The target is a DUF1684 domain-containing protein from Flavobacteriales. Its binding site is made mostly of loops, with some helix and strand residues, and mixes aromatic side chains with charged ones.

Target sequence: MDFFPINSKFAVEATFVRTENEKVFKMKTSTNRLPEYVKYGEFHFTIDNVDYKLNVYQNIDLTKKEGYEDYLFLPFSDLTCGKESYIGGRYIDIRIPKSETIIIDFNTAYNPYCAYNHKYSCPIVPLENDLNIEIRAGVKKFHD

The binder is an 83-residue minibinder that meets this site with two helices.

Starting binder sequence: MNKKTRKKLEKIRKKYRKIADKKIKKLEKLIIEVADIQEKHPLDNDLYDDILIPFIKINKEIYLLHRADQKITDMIDYLEENQ

The predicted pose of the binder on its target:
Amino acid sequence: MDFFPINSKFAVEATFVRTENEKVFKMKTSTNRLPEYVKYGEFHFTIDNVDYKLNVYQNIDLTKKEGYEDYLFLPFSDLTCGKESYIGGRYIDIRIPKSETIIIDFNTAYNPYCAYNHKYSCPIVPLENDLNIEIRAGVKKFHD
Amino acid sequence: MNKKTRKKLEKIRKKYRKIADKKIKKLEKLIIEVADIQEKHPLDNDLYDDILIPFIKINKEIYLLHRADQKITDMIDYLEENQ
């Protein structure tokens, strides 16, 4: 696995906004599988004085497992996709924030399993989580 | 002084990279094997999520390996600049 150099610019302080009363929806995947997710909230942050937003989600079935009741799924895509990073975007694992702000560290971003085997079933990054910036942090695309 | 320390750090980084590369290659192979099994024998959601949990832990371990290598590299670069 290759990584971008760790860059503190991409460990951002984000404001968490809880979004209650969201409807459960079927998340699109790279296969016919349609797992149930719900939008849990939003993270608001700035990079180079530009404002960005990412939605964060709960996987309904995963939250029923011991130790993952507070797990949040943070998929994103950015302008490095299909160049230095996987064309399908990348993921960050987060726990429900205990304060109004947390650090979202893009240096921890990892590949969906689909980057290693295209036959694997992976959530497709929602369009609202496509960032119009190069996030030059985290894992690079797999070379086979 | 800084030269001696730099040489020690370069030796440590070389040993660290050898171990880390071997571990990362094993983890990538496991990821591919798991994905291949899931394709051939689709599991129910509970078993599918059971595979996901170990992958989350593996990804964190791989990031920690990368972070340690970057720290060693930063120290080597500092010593080279202050030679």

Every structure and every effect on binding described here is a computational prediction, not a measurement. Each variant is made from, and compared with, the best design so far, called the template. Substitutions are always in the binder.

## Variant 1: positions 35 and 56

Problem: Does changing alanine 35 to leucine and isoleucine 56 to tyrosine hurt binding?

Solution: Yes, it is predicted to hurt. In the template, Ala35 on the first helix rests against target Asn117 and Tyr120, while Ile56 on the second meets target Tyr68, Tyr71 and Asp93. Both replacements are larger and might crowd these spots, but the variant cannot be placed reliably on the target, so its contacts are unknown.

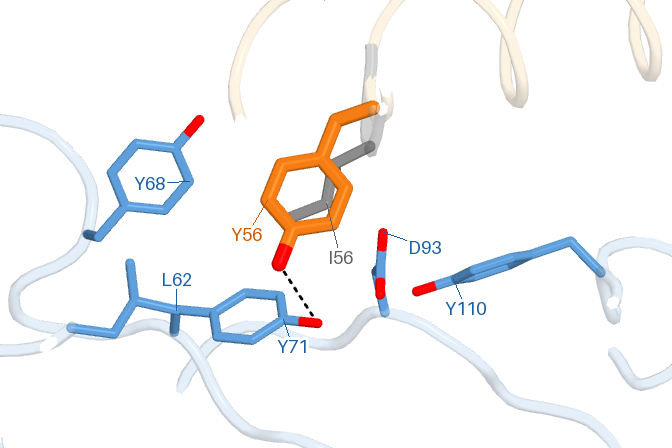
Isoleucine 56 to tyrosine, with the old side chain gray, the new one orange and target residues, including Tyr68, Tyr71 and Asp93, blue. Dashes in these pictures mark polar contacts in a single prediction; a bond that most other predictions lack is treated as absent in the text.

## Variant 2: position 56

Problem: With only isoleucine 56 to tyrosine, does the binder hold the target more tightly?

Solution: Seemingly not; its predicted grip loosens. Again no dependable bound structure emerges. The tyrosine is unfavorable by itself, perhaps because its ring cannot fit where isoleucine sits beside the target's tyrosines.

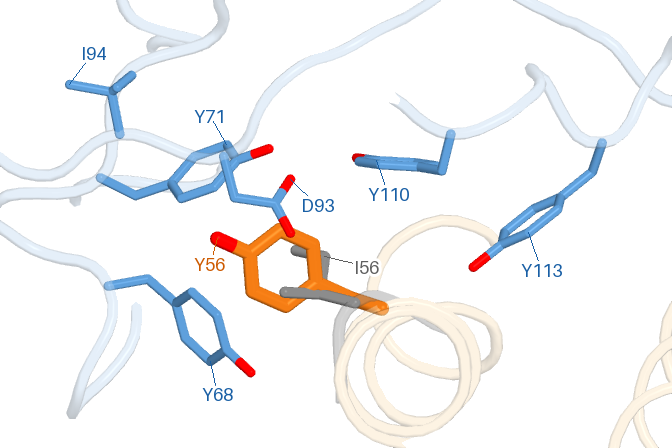
Isoleucine 56 to tyrosine, with target Tyr68, Tyr71, Asp93 and Tyr110.

## Variant 3: positions 52 and 63

Problem: If we change leucine 52 to methionine and tyrosine 63 to threonine, does the binder hold on any differently?

Solution: Not really; the prediction is about the same. Either side chain at position 52 only grazes the target. Thr63 keeps the contact with target Thr108 but loses Asn107, while the first helix gains contacts that may compensate. The starting design remains the template.

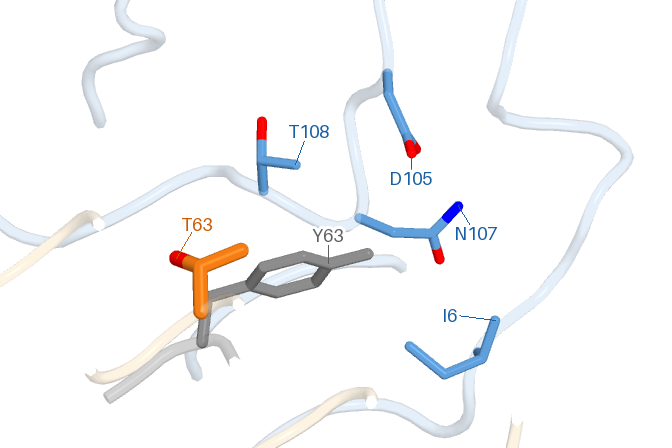
Tyrosine 63 to threonine, with target Asn107 and Thr108.

## Variant 4: position 55

Problem: Claim: changing phenylalanine 55 to tyrosine makes a better binder than the template. Agree or disagree?

Solution: Agree, it is predicted to bind far better. Phe55 lies against target Tyr113. Tyr55 keeps that contact, reaches target Tyr110 and forms a hydrogen bond to the backbone of target Asn111. The added hydroxyl probably anchors a ring that already suits these aromatic surroundings. This variant becomes the template.

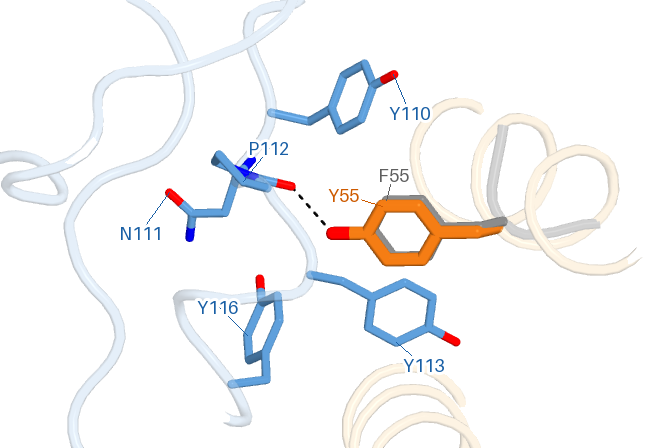
Phenylalanine 55 to tyrosine, with target Tyr110, Asn111 and Tyr113.

## Variant 5: positions 39 and 53

Problem: Does changing glutamate 39 to aspartate and isoleucine 53 to asparagine hurt binding?

Solution: Yes, predicted binding is far worse. Asp39 preserves the salt bridge to target Lys119. Ile53, however, nestles among target Leu62, Lys65 and Tyr68, whereas polar Asn53 hardly reaches the target. Lost hydrophobic contact is the likelier cause, though neither substitution is tested alone.

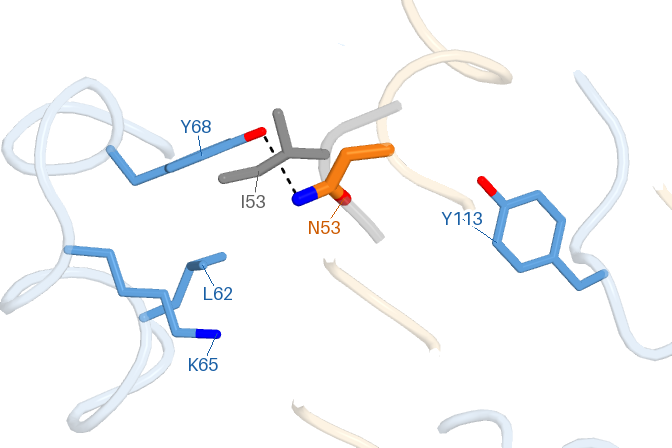
Isoleucine 53 to asparagine, with target Leu62, Lys65 and Tyr68.

## Variant 6: position 59

Problem: Does the asparagine 59 to valine variant hold the target more tightly?

Solution: Seemingly not; its computed grip stays similar. Both side chains lean on target Tyr110, which suggests that this contact does not require an amide. The template keeps Asn59.

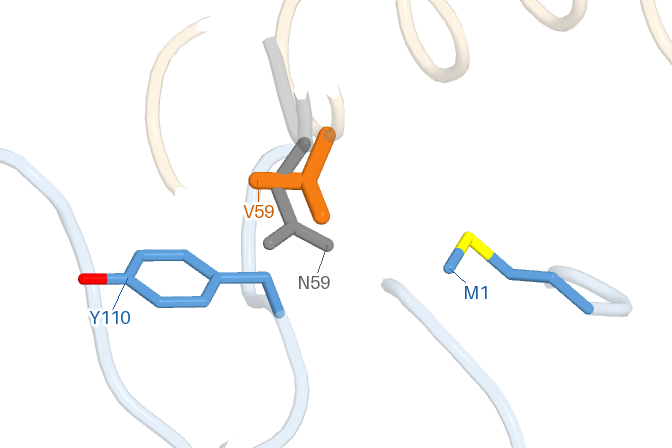
Asparagine 59 to valine, with target Met1 and Tyr110.

## Variant 7: positions 67 and 70

Problem: If we change arginine 67 to glutamate and glutamine 70 to serine, does the binder hold on any differently?

Solution: Yes, it is predicted to hold on better. Both positions touch target Ile6 before and after, so local contacts do not explain the gain. Farther away, the first helix engages target Tyr120 more, including a hydrogen bond from binder Asp36, while giving up some contacts with target Tyr113 and Lys119. Both substitutions enter the template.

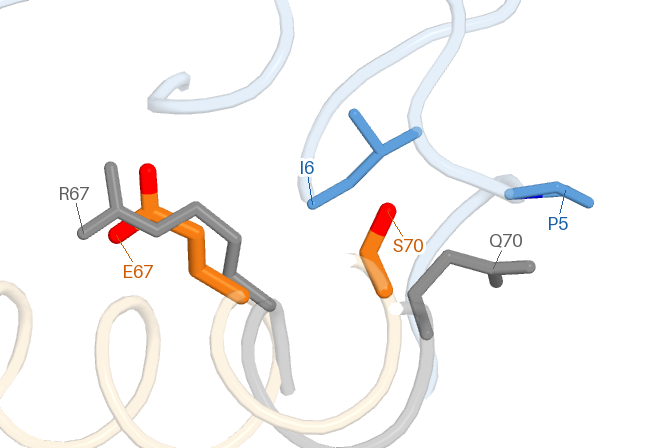
Arginine 67 to glutamate and glutamine 70 to serine, with target Pro5 and Ile6.

## Variant 8: position 46

Problem: Claim: the aspartate 46 to tryptophan variant binds better than the template. Agree or disagree?

Solution: Disagree; it is expected to bind worse. Asp46 forms a salt bridge with target Lys65, which the uncharged tryptophan merely brushes. Several contacts with target Tyr120 also disappear. A large ring seems a poor replacement for the charge pair.

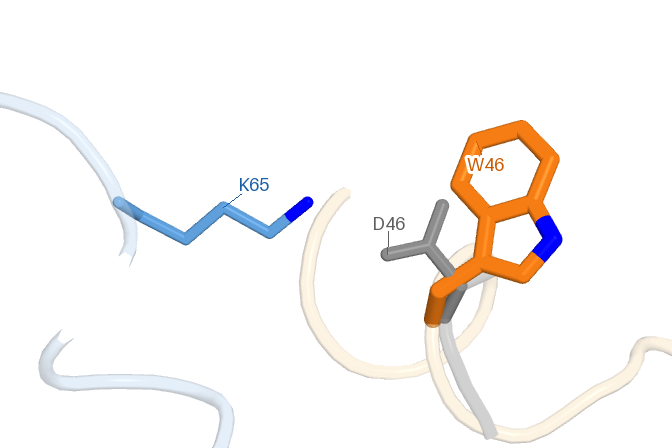
Aspartate 46 to tryptophan, with target Lys65.

## Variant 9: positions 39 and 49

Problem: Does changing glutamate 39 to serine and aspartate 49 to alanine hurt binding?

Solution: No, predicted binding is essentially unchanged. Ser39 still touches target Tyr120 but no longer Lys119. Asp49 hydrogen bonds to target Asn59 yet sits near the like charge of target Asp61. Ala49 sheds both features and fits against target Asp61, Leu62 and Lys65. Gains and losses may cancel, and the template stays as it is.

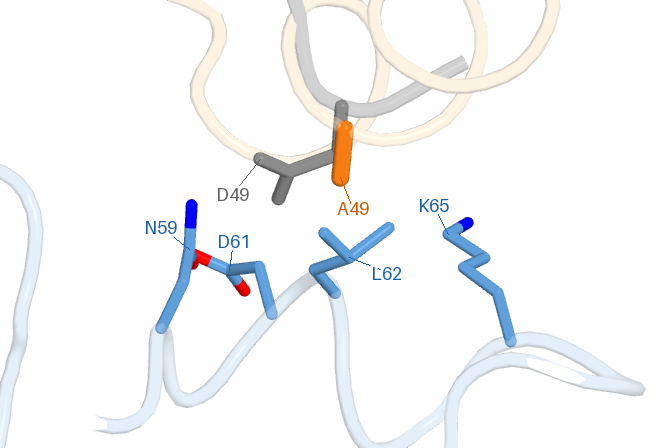
Aspartate 49 to alanine, with target Asn59, Asp61, Leu62 and Lys65.

## Variant 10: position 50

Problem: Does the aspartate 50 to tyrosine variant hold the target more tightly?

Solution: Seemingly not; its modelled grip loosens. Asp50 pairs with target Lys65, whereas Tyr50 finds no lasting partner. As at position 46, an acid appears to serve this lysine better than an aromatic ring does.

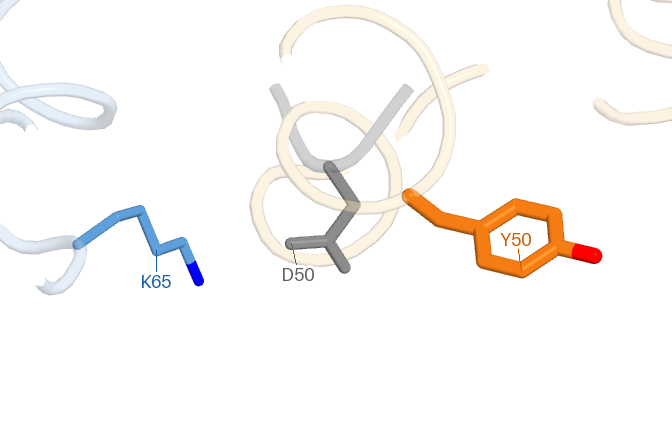
Aspartate 50 to tyrosine, with target Lys65.

## Variant 11: position 59

Problem: If we change asparagine 59 to serine, does the binder hold on any differently?

Solution: Yes, its predicted hold weakens. Ser59 still meets target Tyr110, although binder Ile32 loses touch with target Tyr116 and Phe142. Since valine is tolerated here, serine may simply be too small, but the local contacts do not settle this.

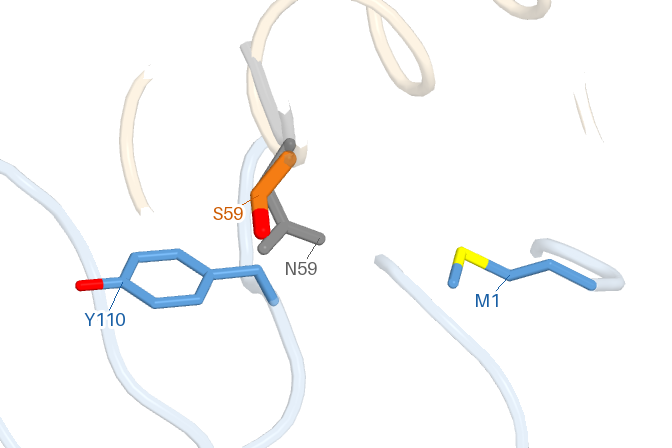
Asparagine 59 to serine, with target Met1 and Tyr110.

## Variant 12: positions 49 and 59

Problem: Claim: changing aspartate 49 to glutamine and asparagine 59 to valine improves on the template. Agree or disagree?

Solution: Disagree; it is predicted to bind far worse. Gln49 trades the hydrogen bond to target Asn59 for contact with target Leu62 and Lys65, and binder Asp46 loses its salt bridge to that lysine. Val59 still touches target Tyr110 and is neutral alone on an earlier template. Suspicion therefore falls on the longer glutamine, or on the combination.

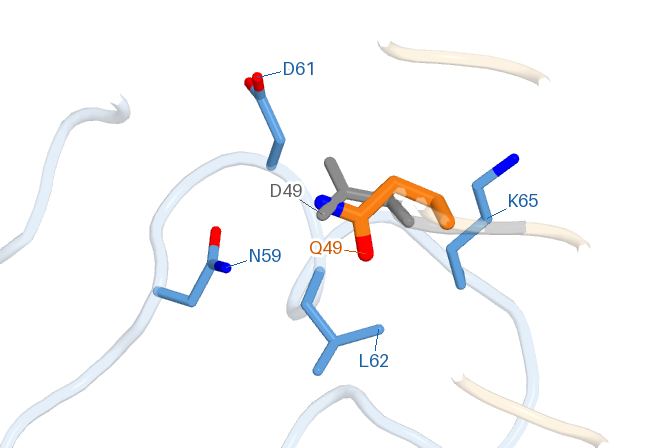
Aspartate 49 to glutamine, with target Asn59, Asp61, Leu62 and Lys65.

## Variant 13: position 56

Problem: Does changing isoleucine 56 to arginine hurt binding?

Solution: Yes, computed binding suffers. Arg56 gains a salt bridge with target Asp93 and touches target Tyr68, but loses isoleucine's contact with target Tyr71. Taken with the tyrosine result, this suggests that a compact hydrophobic fit matters more here than a charge pair.

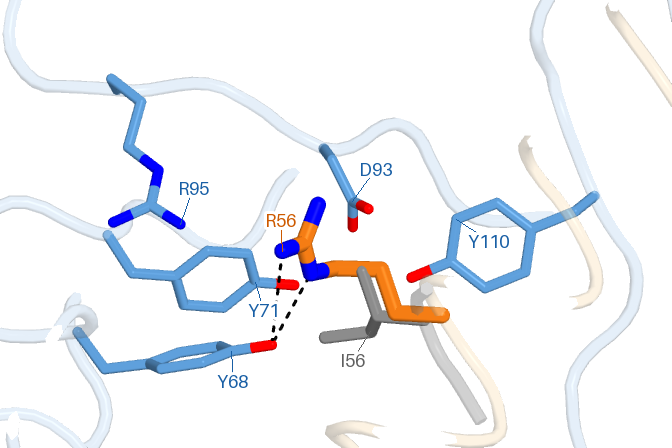
Isoleucine 56 to arginine, with target Tyr68, Tyr71 and Asp93.

## Variant 14: positions 31 and 45

Problem: With isoleucine 31 to proline and asparagine 45 to tyrosine, does the binder hold the target more tightly?

Solution: Seemingly not; its predicted grip loosens. The binder shifts on the target, and position 31 moves from target Tyr116 to Tyr113, Asn117 and Tyr120. Asn45 touches target Arg33, but Tyr45 makes no consistent contact. Proline may distort the first helix, though either substitution could contribute.

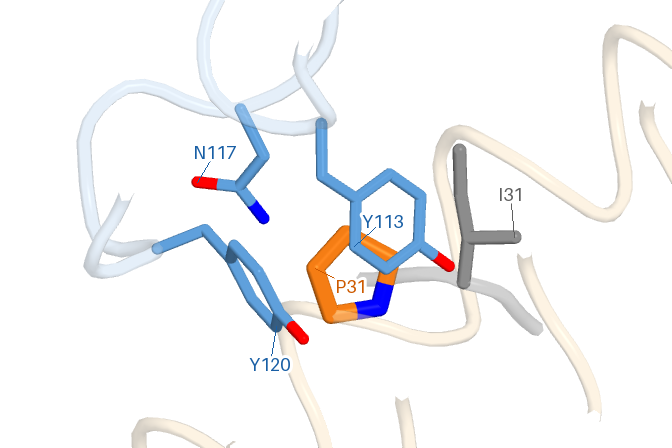
Isoleucine 31 to proline, with the old binder overlaid on the new pose beside target Tyr113, Asn117 and Tyr120.

## Variant 15: positions 35 and 63

Problem: If we change alanine 35 to phenylalanine and tyrosine 63 to isoleucine, does the binder hold on any differently?

Solution: Yes, its predicted hold is much weaker. Phe35 meets the same target residues as alanine, Tyr113 and Tyr120, with far more bulk. Ile63 keeps target Asn107 and Thr108 but exchanges Ile6 for Phe3. Crowding at position 35 is plausible, especially as variant 3 tolerates losing Tyr63, but the two effects are not separated.

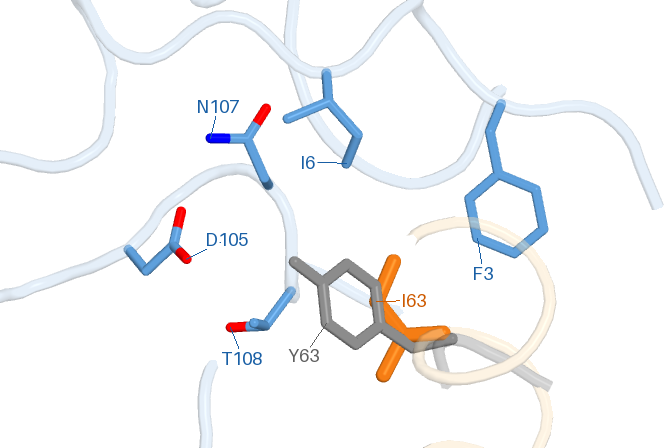
Tyrosine 63 to isoleucine, with target Phe3, Ile6, Asn107 and Thr108.

## Variant 16: positions 28 and 57

Problem: Claim: changing glutamate 28 to proline and lysine 57 to alanine makes a better binder. Agree or disagree?

Solution: Disagree; it is expected to bind far worse. Glu28 lies against target Met1 and Phe142 and hydrogen bonds to the Met1 backbone. Pro28 instead meets target Tyr116, and contacts along the first helix rearrange. Lys57 only skims target Tyr68, so Ala57 has little contact to lose. That makes proline, a poor helix former, the likelier cause.

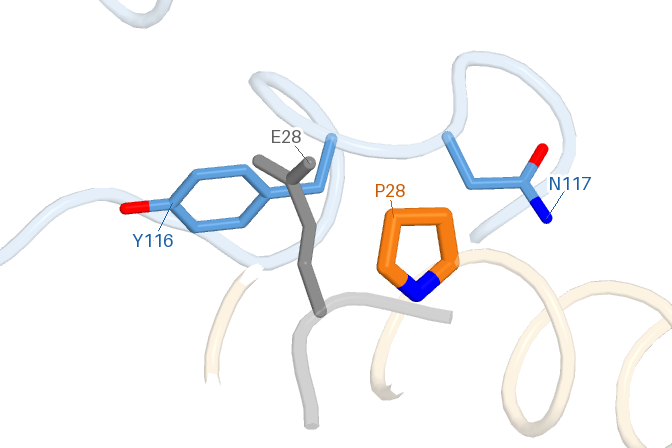
Glutamate 28 to proline, with the old binder overlaid on the new pose beside target Tyr116 and Asn117.

## Variant 17: positions 45 and 55

Problem: Does changing asparagine 45 to methionine and tyrosine 55 to phenylalanine hurt binding?

Solution: Yes, it is predicted to hurt. Met45 retains the contact with target Arg33. Phe55 stays against target Tyr110 and Tyr113 but cannot hydrogen bond to the target's Asn111 backbone. This agrees with variant 4 on the value of the hydroxyl, although methionine may share the blame.

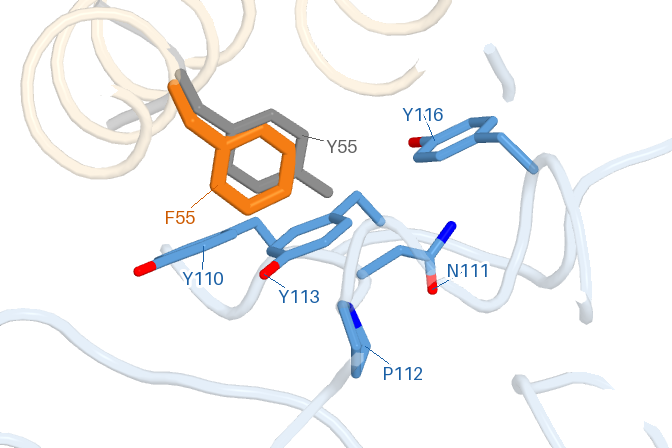
Tyrosine 55 to phenylalanine, with target Tyr110, Asn111, Pro112 and Tyr113.

## Variant 18: positions 49 and 60

Problem: With aspartate 49 to alanine and lysine 60 to arginine, does the binder hold the target more tightly?

Solution: Seemingly yes; predicted binding improves. Ala49 gives up the hydrogen bond to target Asn59 but settles against target Asp61 and Leu62 without a repelling charge. Binder Asp36 gains a salt bridge to target Lys119, and neither residue at position 60 keeps steady contact. Relieved repulsion may help, but Ala49 also appears in the neutral variant 9, so it cannot take sole credit. Both substitutions are kept.

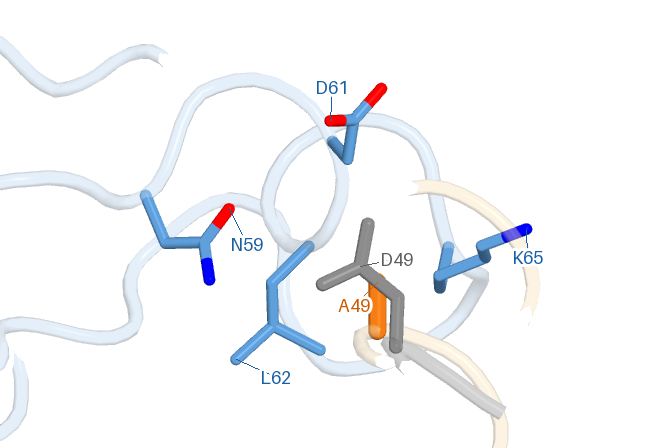
Aspartate 49 to alanine, with target Asn59, Asp61, Leu62 and Lys65.

## The resulting design

Variant 18 is the best overall, with a confidently modelled interface and far better predicted binding than the start. It carries phenylalanine 55 to tyrosine, arginine 67 to glutamate, glutamine 70 to serine, aspartate 49 to alanine and lysine 60 to arginine.

Final binder sequence: MNKKTRKKLEKIRKKYRKIADKKIKKLEKLIIEVADIQEKHPLDNDLYADILIPYIKINREIYLLHEADSKITDMIDYLEENQ

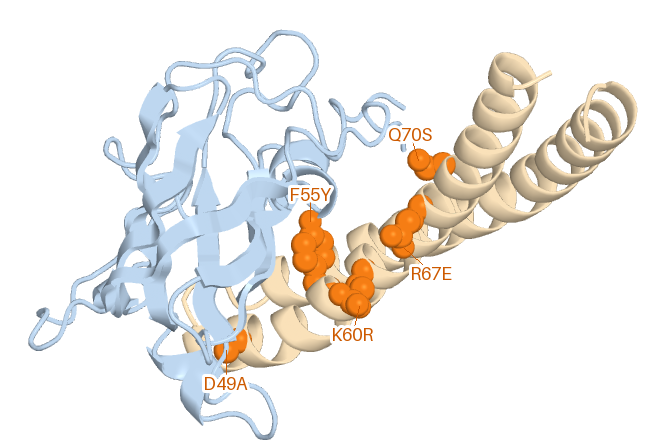
The final complex, with the target pale blue, the binder pale orange and side chains that differ from the start as orange spheres.

## What this target wants

The predictions most clearly favor tyrosine at binder position 55, where it lies against target Tyr110 and Tyr113 and bonds to the Asn111 backbone. Nearby, they favor hydrophobic isoleucine at 56 and probably 53, and asparagine or valine over serine at 59. Acids at 46 and 50 suit target Lys65. A small, neutral alanine at 49, arginine at 60, glutamate at 67 and serine at 70 are favored only as parts of paired substitutions.

The predictions argue against tyrosine or arginine at 56, and against aromatic rings in place of the acids at 46 and 50. Less certainly, because each comes with a second substitution, they also disfavor bulk at 35, glutamine at 49, and proline at 28 or 31 in the first helix.